# Editing an Antibody Fv Against a Carrier Domain-Containing Protein

The target is a carrier domain-containing protein from Hyphomicrobiales, possibly one domain of a longer chain.

Target sequence: METFELLKSTIVEISDVDPSEIAPDSKLVDMNLVSLDYVSIQVAVKRKYGIQIDLGELEKQNLVTINDFANYISTLRQ

Starting antibody, heavy and light variable domains: VH: QVQLVQSGAEVRKPGASVKVSCKASGDTFKNVDYSWVRQAPGQGLEWMGSIILLNDITAYAQKFQGRVTITADESTSTAYMELSSLRSEDTAIYYCARKTRSIGAMASWGKGTLVTVSS VL: DIQMTQSPSTLSASIGDRVTITCRASEGVLFPIAWYQQKPGKAPKLLIYKNSKLQSGAPSRFSGSGSGTDFTLTISSLQPDDFATYYCQQNGILTATFGGGTKLEIK

A model of the two together, with the target as the first chain:
Amino acid sequence: METFELLKSTIVEISDVDPSEIAPDSKLVDMNLVSLDYVSIQVAVKRKYGIQIDLGELEKQNLVTINDFANYISTLRQ
Amino acid sequence: QVQLVQSGAEVRKPGASVKVSCKASGDTFKNVDYSWVRQAPGQGLEWMGSIILLNDITAYAQKFQGRVTITADESTSTAYMELSSLRSEDTAIYYCARKTRSIGAMASWGKGTLVTVSS
Amino acid sequence: DIQMTQSPSTLSASIGDRVTITCRASEGVLFPIAWYQQKPGKAPKLLIYKNSKLQSGAPSRFSGSGSGTDFTLTISSLQPDDFATYYCQQNGILTATFGGGTKLEIK
């Protein structure tokens, strides 16, 4: 939804991944993201929603897909 | 390729502190992660901590939490690691290493700084 | 914290041999792993990043594979320059963990 589109647009900006290859069921490990990319996502989420993702806590969530990440962020907004 | 130039060998007494520098020359200093890795004589590599320069986030290995401080000075393109309350077990070679977003691994290493802790 | 168990700790091999070194994470890793080569008195040198990508300047006889918790470094035909210690490394979002190392010795 809106959170998925934020993640997708951020990933496209910080990497060379083709937007057509990014879907909600895409696995995070297949996006070739590194730790610095997660810092960029934290900044984008803070700017858009005013919340700061705790990167240490994020790692404990064992997120698999982009949609899992989007759902996690949505729980923080409530 | 960036070159990482580390400060020279140090000798300290137990209980003292040491601060090692790592100057990046050539390429860009920002949007990178600087890590400090040590190696005691005959031992393996041990990550101590890192600084992520995008927003100045630091992280430290639990073993060194409370004794290590990692900082950076963007105006001089220099990263620093300070280790306090030194013990003889802290005698080691201390490396700085740099990760970039494109590689996601420590592609550039300094030559190391020998720190000797002796009474 | 994820722990990286590297095996074997020492490996004796002959020039021309195919050599395999393994690294096991205590739990599934989020980020790709890296492999480093270190010779005595020298800084470590990156060989493989993102599980399987060969670093610029590294010989093509080096390859990396694996996923989940199990990773391998393979040298297809061992050369004299390859006798060194090898380390795997895993990253968390904020942290890093090295394996204990594998010393590759000439038989």
């Amino acid at each position: 939804m809106e959170t998925f589109e934020l993640l997708k647009s951020t990933i496209v900006e910080i990497s060379d991944v083709d937007p057509s290859e990014i879907a909600p069921d895409s696995k995070l490990v297949d996006m070739n993201l590194v730790s610095l990319d997660y810092v960029s996502i934290q900044v984008a989420v803070k700017r858009k929603y005013g919340i700061q993702i705790d990167l240490g806590e994020l790692e404990k969530q064992n997120l698999v897909t982009i949609n899992d990440f989007a759902n996690y962020i949505s729980t923080l907004r409530q | 390729q960036v070159q990482l130039v580390q400060s020279g060998a140090e000798v300290r007494k137990p209980g003292a502190s040491v601060k090692v520098s790592c100057k990046a020359s050539g390429d860009t200093f920002k949007n990178v992660d600087y890590s400090w890795v040590r190696q005691a004589p005959g031992q393996g590599l041990e990550w101590m901590g890192s600084i992520i320069l995008l927003n100045d986030i630091t992280a430290y290995a639990q073993k060194f939490q409370g004794r290590v401080t990692i900082t950076a000075d963007e105006s001089t393109s220099t990263a620093y690691m300070e280790l306090s309350s030194l013990r003889s077990e802290d005698t080691a070679i201390y490396y700085c290493a740099r990760k970039t977003r494109s590689i996601g691994a420590m592609a550039s290493w300094g030559k190391g700084t020998l720190v000797t802790v002796s009474s | 914290d994820i722990q990286m168990t590297q095996s074997p700790s020492t490996l004796s091999a002959s020039i021309g041999d195919r050599v395999t070194i393994t690294c096991r994470a205590s739990e599934g890793v989020l980020f790709p792993i890296a492999w480093y080569q270190q010779k005595p008195g020298k800084a470590p040198k990156l060989l493989i990043y993102k599980n399987s990508k060969l670093q610029s300047g590294a010989p093509s006889r080096f390859s990396g594979s694996g996923s989940g918790t199990d990773f391998t470094l393979t040298i297809s035909s061992l050369q004299p320059d390859d006798f060194a210690t090898y380390y795997c490394q895993q990253n968390g979002i904020l942290t890093a963990t090295f394996g204990g190392g594998t010393k590759l010795e000439i038989k």

Every structure and every ranking described here was computed; none was measured. Residues are numbered sequentially along each chain.

## Heavy V32A with heavy K99Y

This double mutant ranks worse than the starting antibody, which stays the incumbent. Heavy V32, in CDR-H1, only grazes the target's L36, and heavy K99, in CDR-H3, only grazes its S35. With A32 and Y99 in place, the model settles on no trustworthy placement, so there are no new contacts to compare. The small old contacts don't explain the result, and the pair can't be split into separate effects.

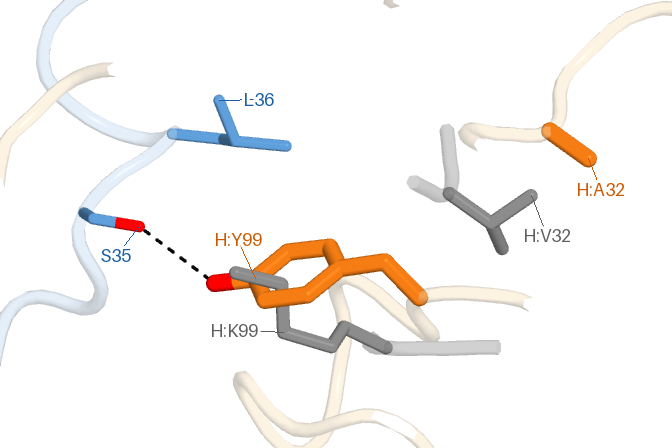
Heavy K99Y and heavy V32A near target residues S35 and L36, with old side chains gray, new ones orange and the target blue. Each close-up shows one of several predicted models, with close polar atoms joined by dashes; some don't hold up in repeat predictions, and the text doesn't count them.

## Light I93R

The edit is predicted to destabilize the complex strongly, and the incumbent stays. Light I93, in CDR-L3, sits against the target's Y38, L55, L58 and E59, and its backbone hydrogen-bonds to E59. The R93 mutant has no reliable modelled pose. A likely reason is that a long, charged side chain suits this largely greasy patch poorly.

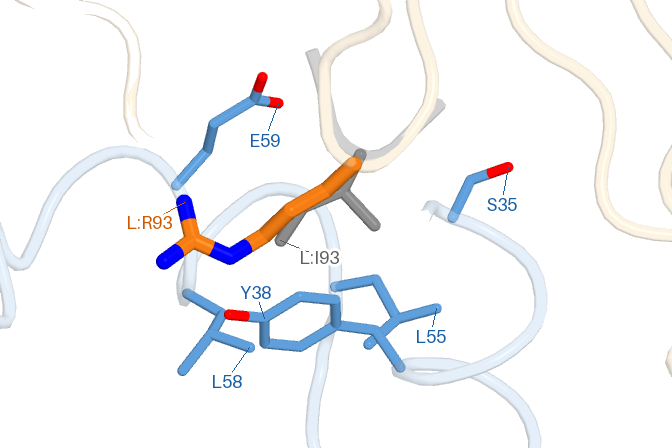
Light I93R beside target residues S35, Y38, L55, L58 and E59.

## Light L30K

This mutant ranks better and becomes the new incumbent. In CDR-L1, light L30 merely brushes the target's V29, whereas the side chain of K30 hydrogen-bonds to the backbone of E59 and Q61. Around it, light F31 trades its contacts with V34 and S35 for one with E59, light P32 meets N32, and the backbone of light L94 hydrogen-bonds to E59. The gain plausibly comes from lysine's ability to form hydrogen bonds that leucine's side chain can't.

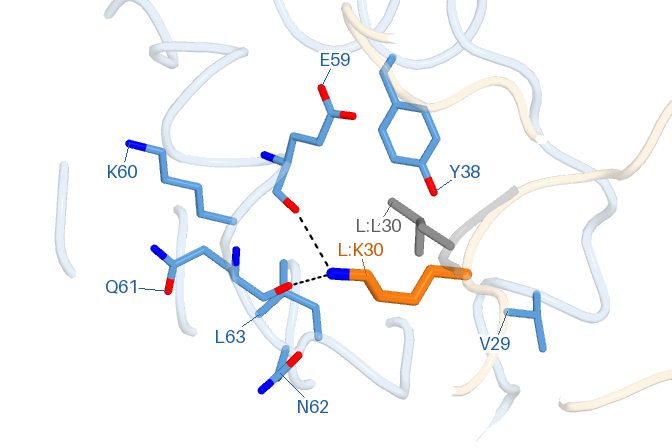
Light L30K near target residues V29, Y38, E59, K60, Q61, N62 and L63.

## Heavy R101Q

Heavy R101Q is predicted to bind better than the incumbent and takes its place. R101, in CDR-H3, touches the target's I14 and L36, forms a salt bridge with D37 and hydrogen-bonds to S40. Q101 gives up I14 and the salt bridge, but it keeps L36 and S40, hydrogen-bonds to D37 and adds a hydrogen bond to the backbone of L36. It seems that a neutral, polar side chain can serve this spot without a full charge.

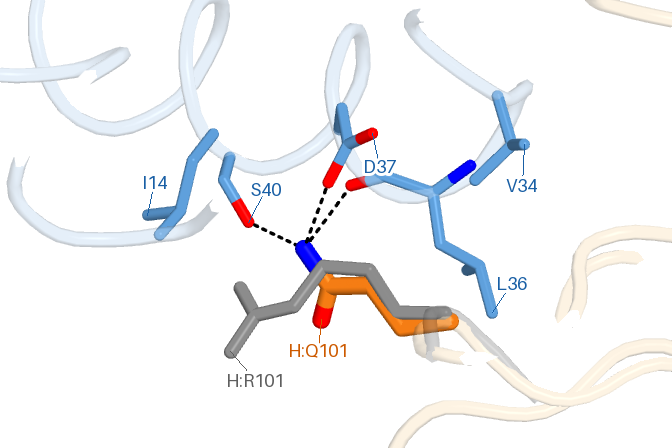
Heavy R101Q with target residues I14, V34, L36, D37 and S40.

## Light F31N with light G92Y

Together these edits are predicted to stabilize the complex, and the double mutant is the new incumbent. Light F31, in CDR-L1, rests on the target's Y38 and E59; N31 moves to V34 instead. Light G92, in CDR-L3, hardly meets S35 and E59, while Y92 lies against Y38 and E59. Tyrosine may therefore take over the surface that F31 leaves, though the pair doesn't show which edit matters more.

Elsewhere, heavy N31 gains a side-chain hydrogen bond to the backbone of L36 and contacts with L36 and V39. Light K30 loses its hydrogen bonds to E59 and Q61, and heavy Q101 loses the one to the backbone of L36.

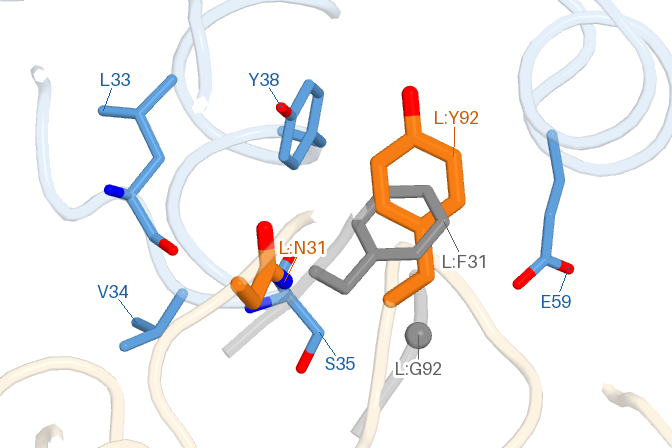
Light F31N and light G92Y around target residues L33, V34, S35, Y38 and E59.

## Heavy G104H

Heavy G104H ranks far worse, so the incumbent is kept. G104, in CDR-H3, comes only lightly near the target's V34, and the H104 mutant gets no dependable pose. Histidine is much bulkier than glycine, which has no side chain, so lack of room is a reasonable guess, but no contacts confirm it.

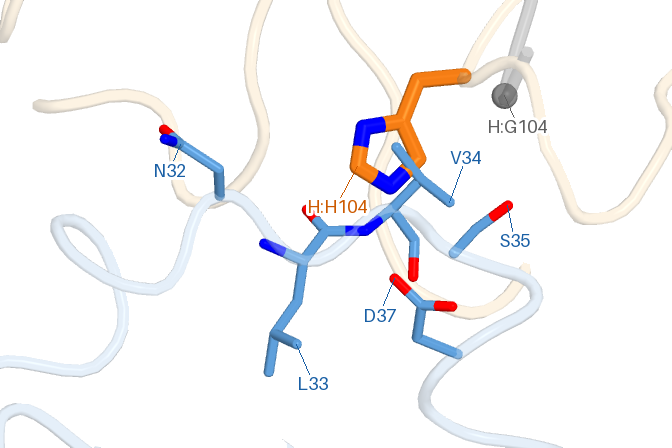
Heavy G104H, laid onto the earlier design's pose, near target residues N32, L33, V34, S35 and D37.

## Light N31T

The mutant is predicted to bind worse than the incumbent, which remains. Light N31 sits on the target's V34. T31 loses that contact and only skims L33, S35 and Y38. Threonine is also small and polar, so the weaker contact, rather than a change in polarity, is the likelier cause.

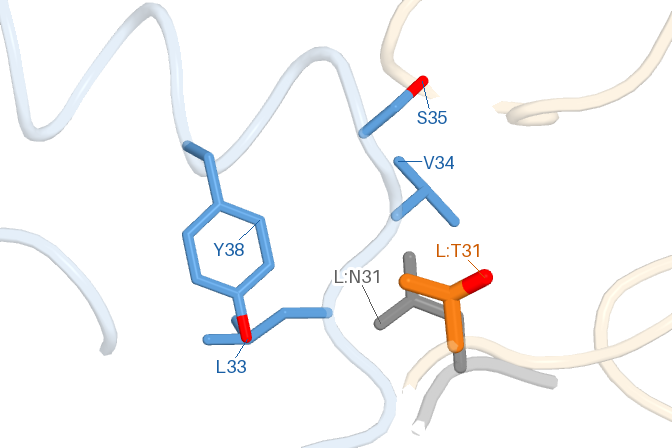
Light N31T near target residues L33, V34, S35 and Y38.

## Light I93S

A large predicted loss of stability follows this edit, and the incumbent stays. Light I93 covers the target's Y38, L55, L58 and E59; S93 touches only E59, and its backbone hydrogen bond shifts from E59 to S35. Serine is probably too small and too polar to fill the greasy space. New contacts from light K30 to V29 and light P32 to V34 don't make up for it, and several heavy-chain contacts disappear.

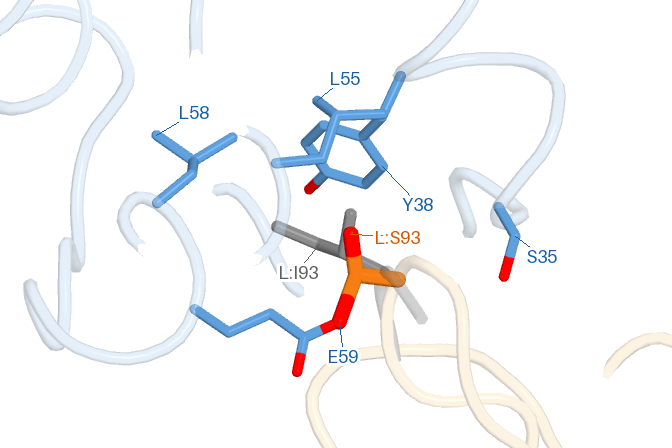
Light I93S beside target residues S35, Y38, L55, L58 and E59.

## Heavy N31L

This mutant ranks about level with the incumbent and is not carried forward. Heavy N31, in CDR-H1, touches the target's L36 and V39 and hydrogen-bonds to the backbone of L36. L31 keeps both contacts but can't make that side-chain hydrogen bond. Leucine's greasier surface may offset the loss.

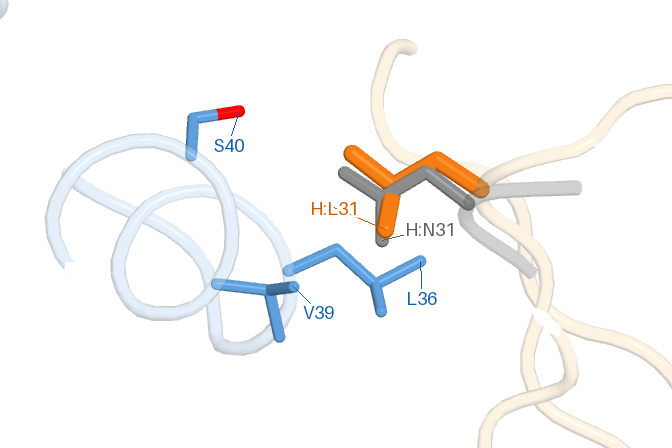
Heavy N31L with target residues L36, V39 and S40.

## Light I93Y

Light I93Y is predicted to bind far worse, leaving the incumbent in place. Y93 still meets the target's Y38, L58 and E59, and its backbone still hydrogen-bonds to E59, but the contact with L55 is gone. So are those of light N31 with V34 and light N91 with S35. A large aromatic ring is perhaps too big for the space isoleucine fills.

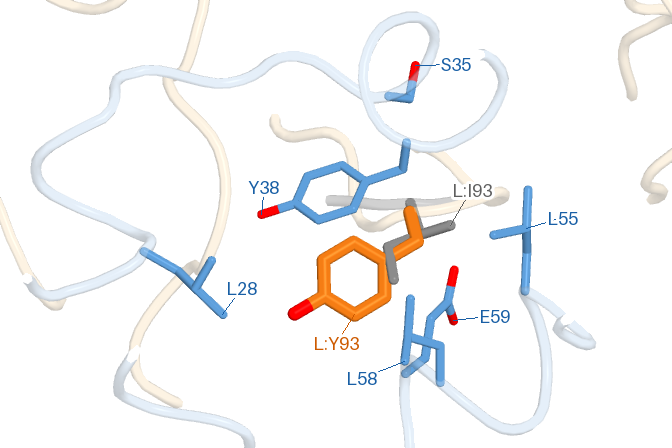
Light I93Y near target residues L28, S35, Y38, L55, L58 and E59.

## Heavy I103V

The ranking hardly moves, and the incumbent is retained. Heavy I103, in CDR-H3, comes only marginally near the target's V34, and V103 holds no steady contact at all. With so little to lose, a small trim between two greasy side chains would be expected to matter little.

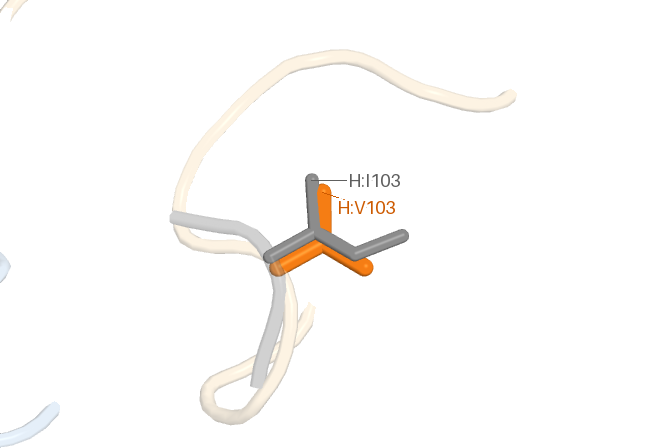
Heavy I103V, with no target residue close enough to be drawn.

## Light Y92H

This edit ranks worse, so the incumbent holds. Light Y92 lies on the target's Y38 and E59; H92 keeps E59 but loses Y38, and its backbone hydrogen-bonds to S35. Histidine's smaller, more polar ring likely covers Y38 less well. Heavy Q101 regains its hydrogen bond to the backbone of L36, yet the mutant still falls short.

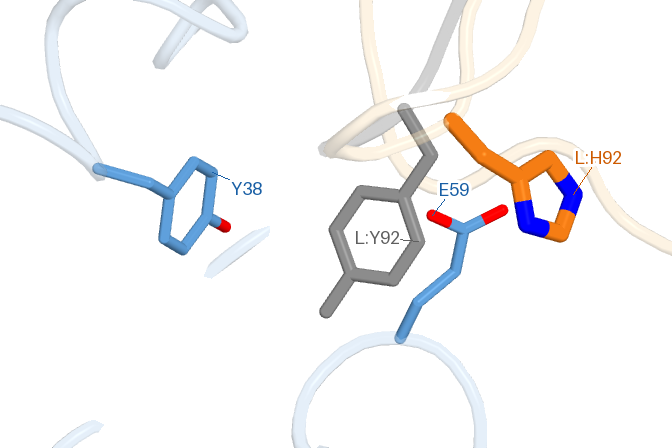
Light Y92H with target residues Y38 and E59.

## Heavy L54A with light I93V

The double mutant is predicted to destabilize the complex severely, and the incumbent stays. Heavy L54, in CDR-H2, lightly touches the target's V39 and V43, and A54 reaches neither steadily. Light V93 keeps every contact of I93. Heavy N31, however, loses its hold on L36 and V39. These contacts don't fully explain so large a drop, and neither edit can be blamed alone.

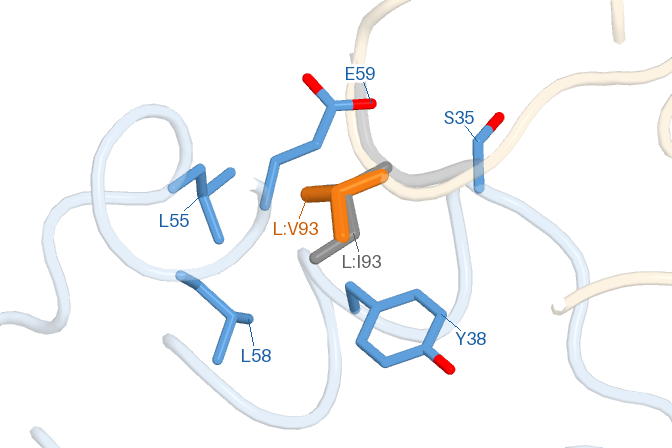
Light I93V beside target residues S35, Y38, L55, L58 and E59.

## Heavy K99R with light Y92K

This pair ranks worse than the incumbent, which is kept. Heavy R99 grazes the target's S35 and L36 just as K99 does. Light K92 holds E59 but drops Y38, and heavy N31 again loses L36 and V39. The missing aromatic contact with Y38 may contribute, though the edits were not tested apart.

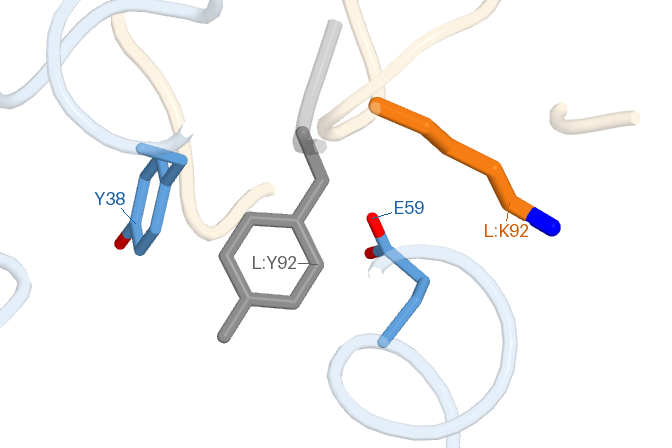
Light Y92K with target residues Y38 and E59.

## Light I93K

Light I93K is predicted to bind far worse, and the incumbent is unchanged. K93 replaces the side chain that meets the target's Y38, L55, L58 and E59, and the model finds no credible pose. Lysine's charge is probably ill suited to this greasy patch.

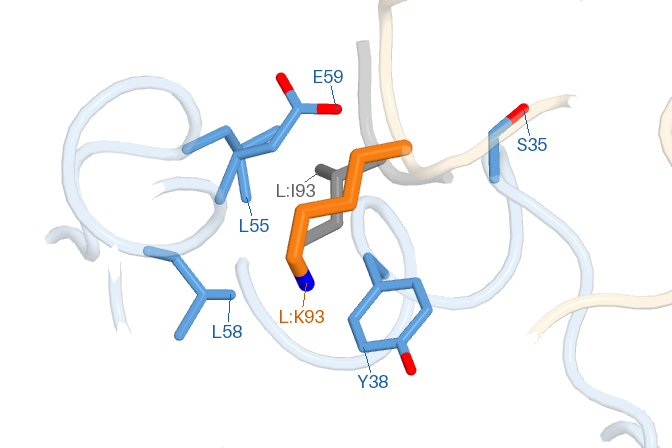
Light I93K, laid onto the earlier design's pose, near target residues S35, Y38, L55, L58 and E59.

## The final design

The best design carries light L30K, heavy R101Q, light F31N and light G92Y. It ranks far better than the starting antibody.

Final antibody, heavy and light variable domains: VH: QVQLVQSGAEVRKPGASVKVSCKASGDTFKNVDYSWVRQAPGQGLEWMGSIILLNDITAYAQKFQGRVTITADESTSTAYMELSSLRSEDTAIYYCARKTQSIGAMASWGKGTLVTVSS VL: DIQMTQSPSTLSASIGDRVTITCRASEGVKNPIAWYQQKPGKAPKLLIYKNSKLQSGAPSRFSGSGSGTDFTLTISSLQPDDFATYYCQQNYILTATFGGGTKLEIK

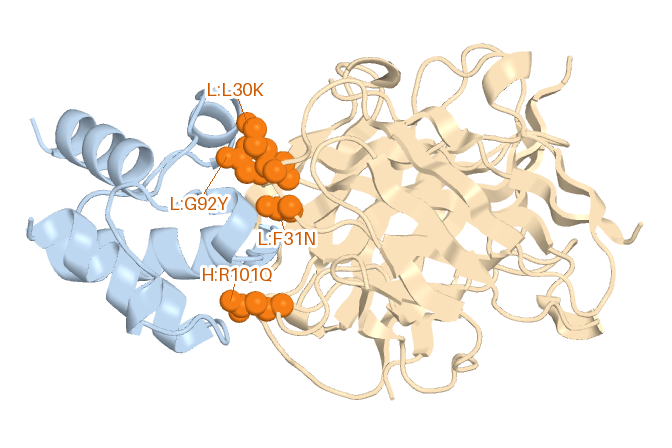
The whole final complex, target pale blue and binder pale orange, with the changed side chains as orange spheres.

## What this target wants from a binder

The predictions most clearly favor a mid-sized, greasy side chain at light 93, facing the target's Y38, L55 and L58. Arginine, lysine, serine and tyrosine all rank far worse there. Valine remains unresolved, since it was tried only alongside heavy L54A.

At light 92, tyrosine is favored for its contact with Y38 and E59. Histidine falls behind, as does lysine, though lysine came with a second edit. At light 31, asparagine against V34 outranks threonine; its advantage over phenylalanine is unproven because G92Y arrived with it.

Polar side chains suit two other places. Lysine is favored over leucine at light 30, though its hydrogen bonds do not persist in the final model. At heavy 101, glutamine, with hydrogen bonds to D37 and S40, is favored over arginine.

Heavy 31 accepts asparagine or leucine against L36 and V39, and heavy 103 tolerates isoleucine or valine. The predictions advise against histidine at heavy 104, and against charge, excess bulk or a small polar side chain at light 93.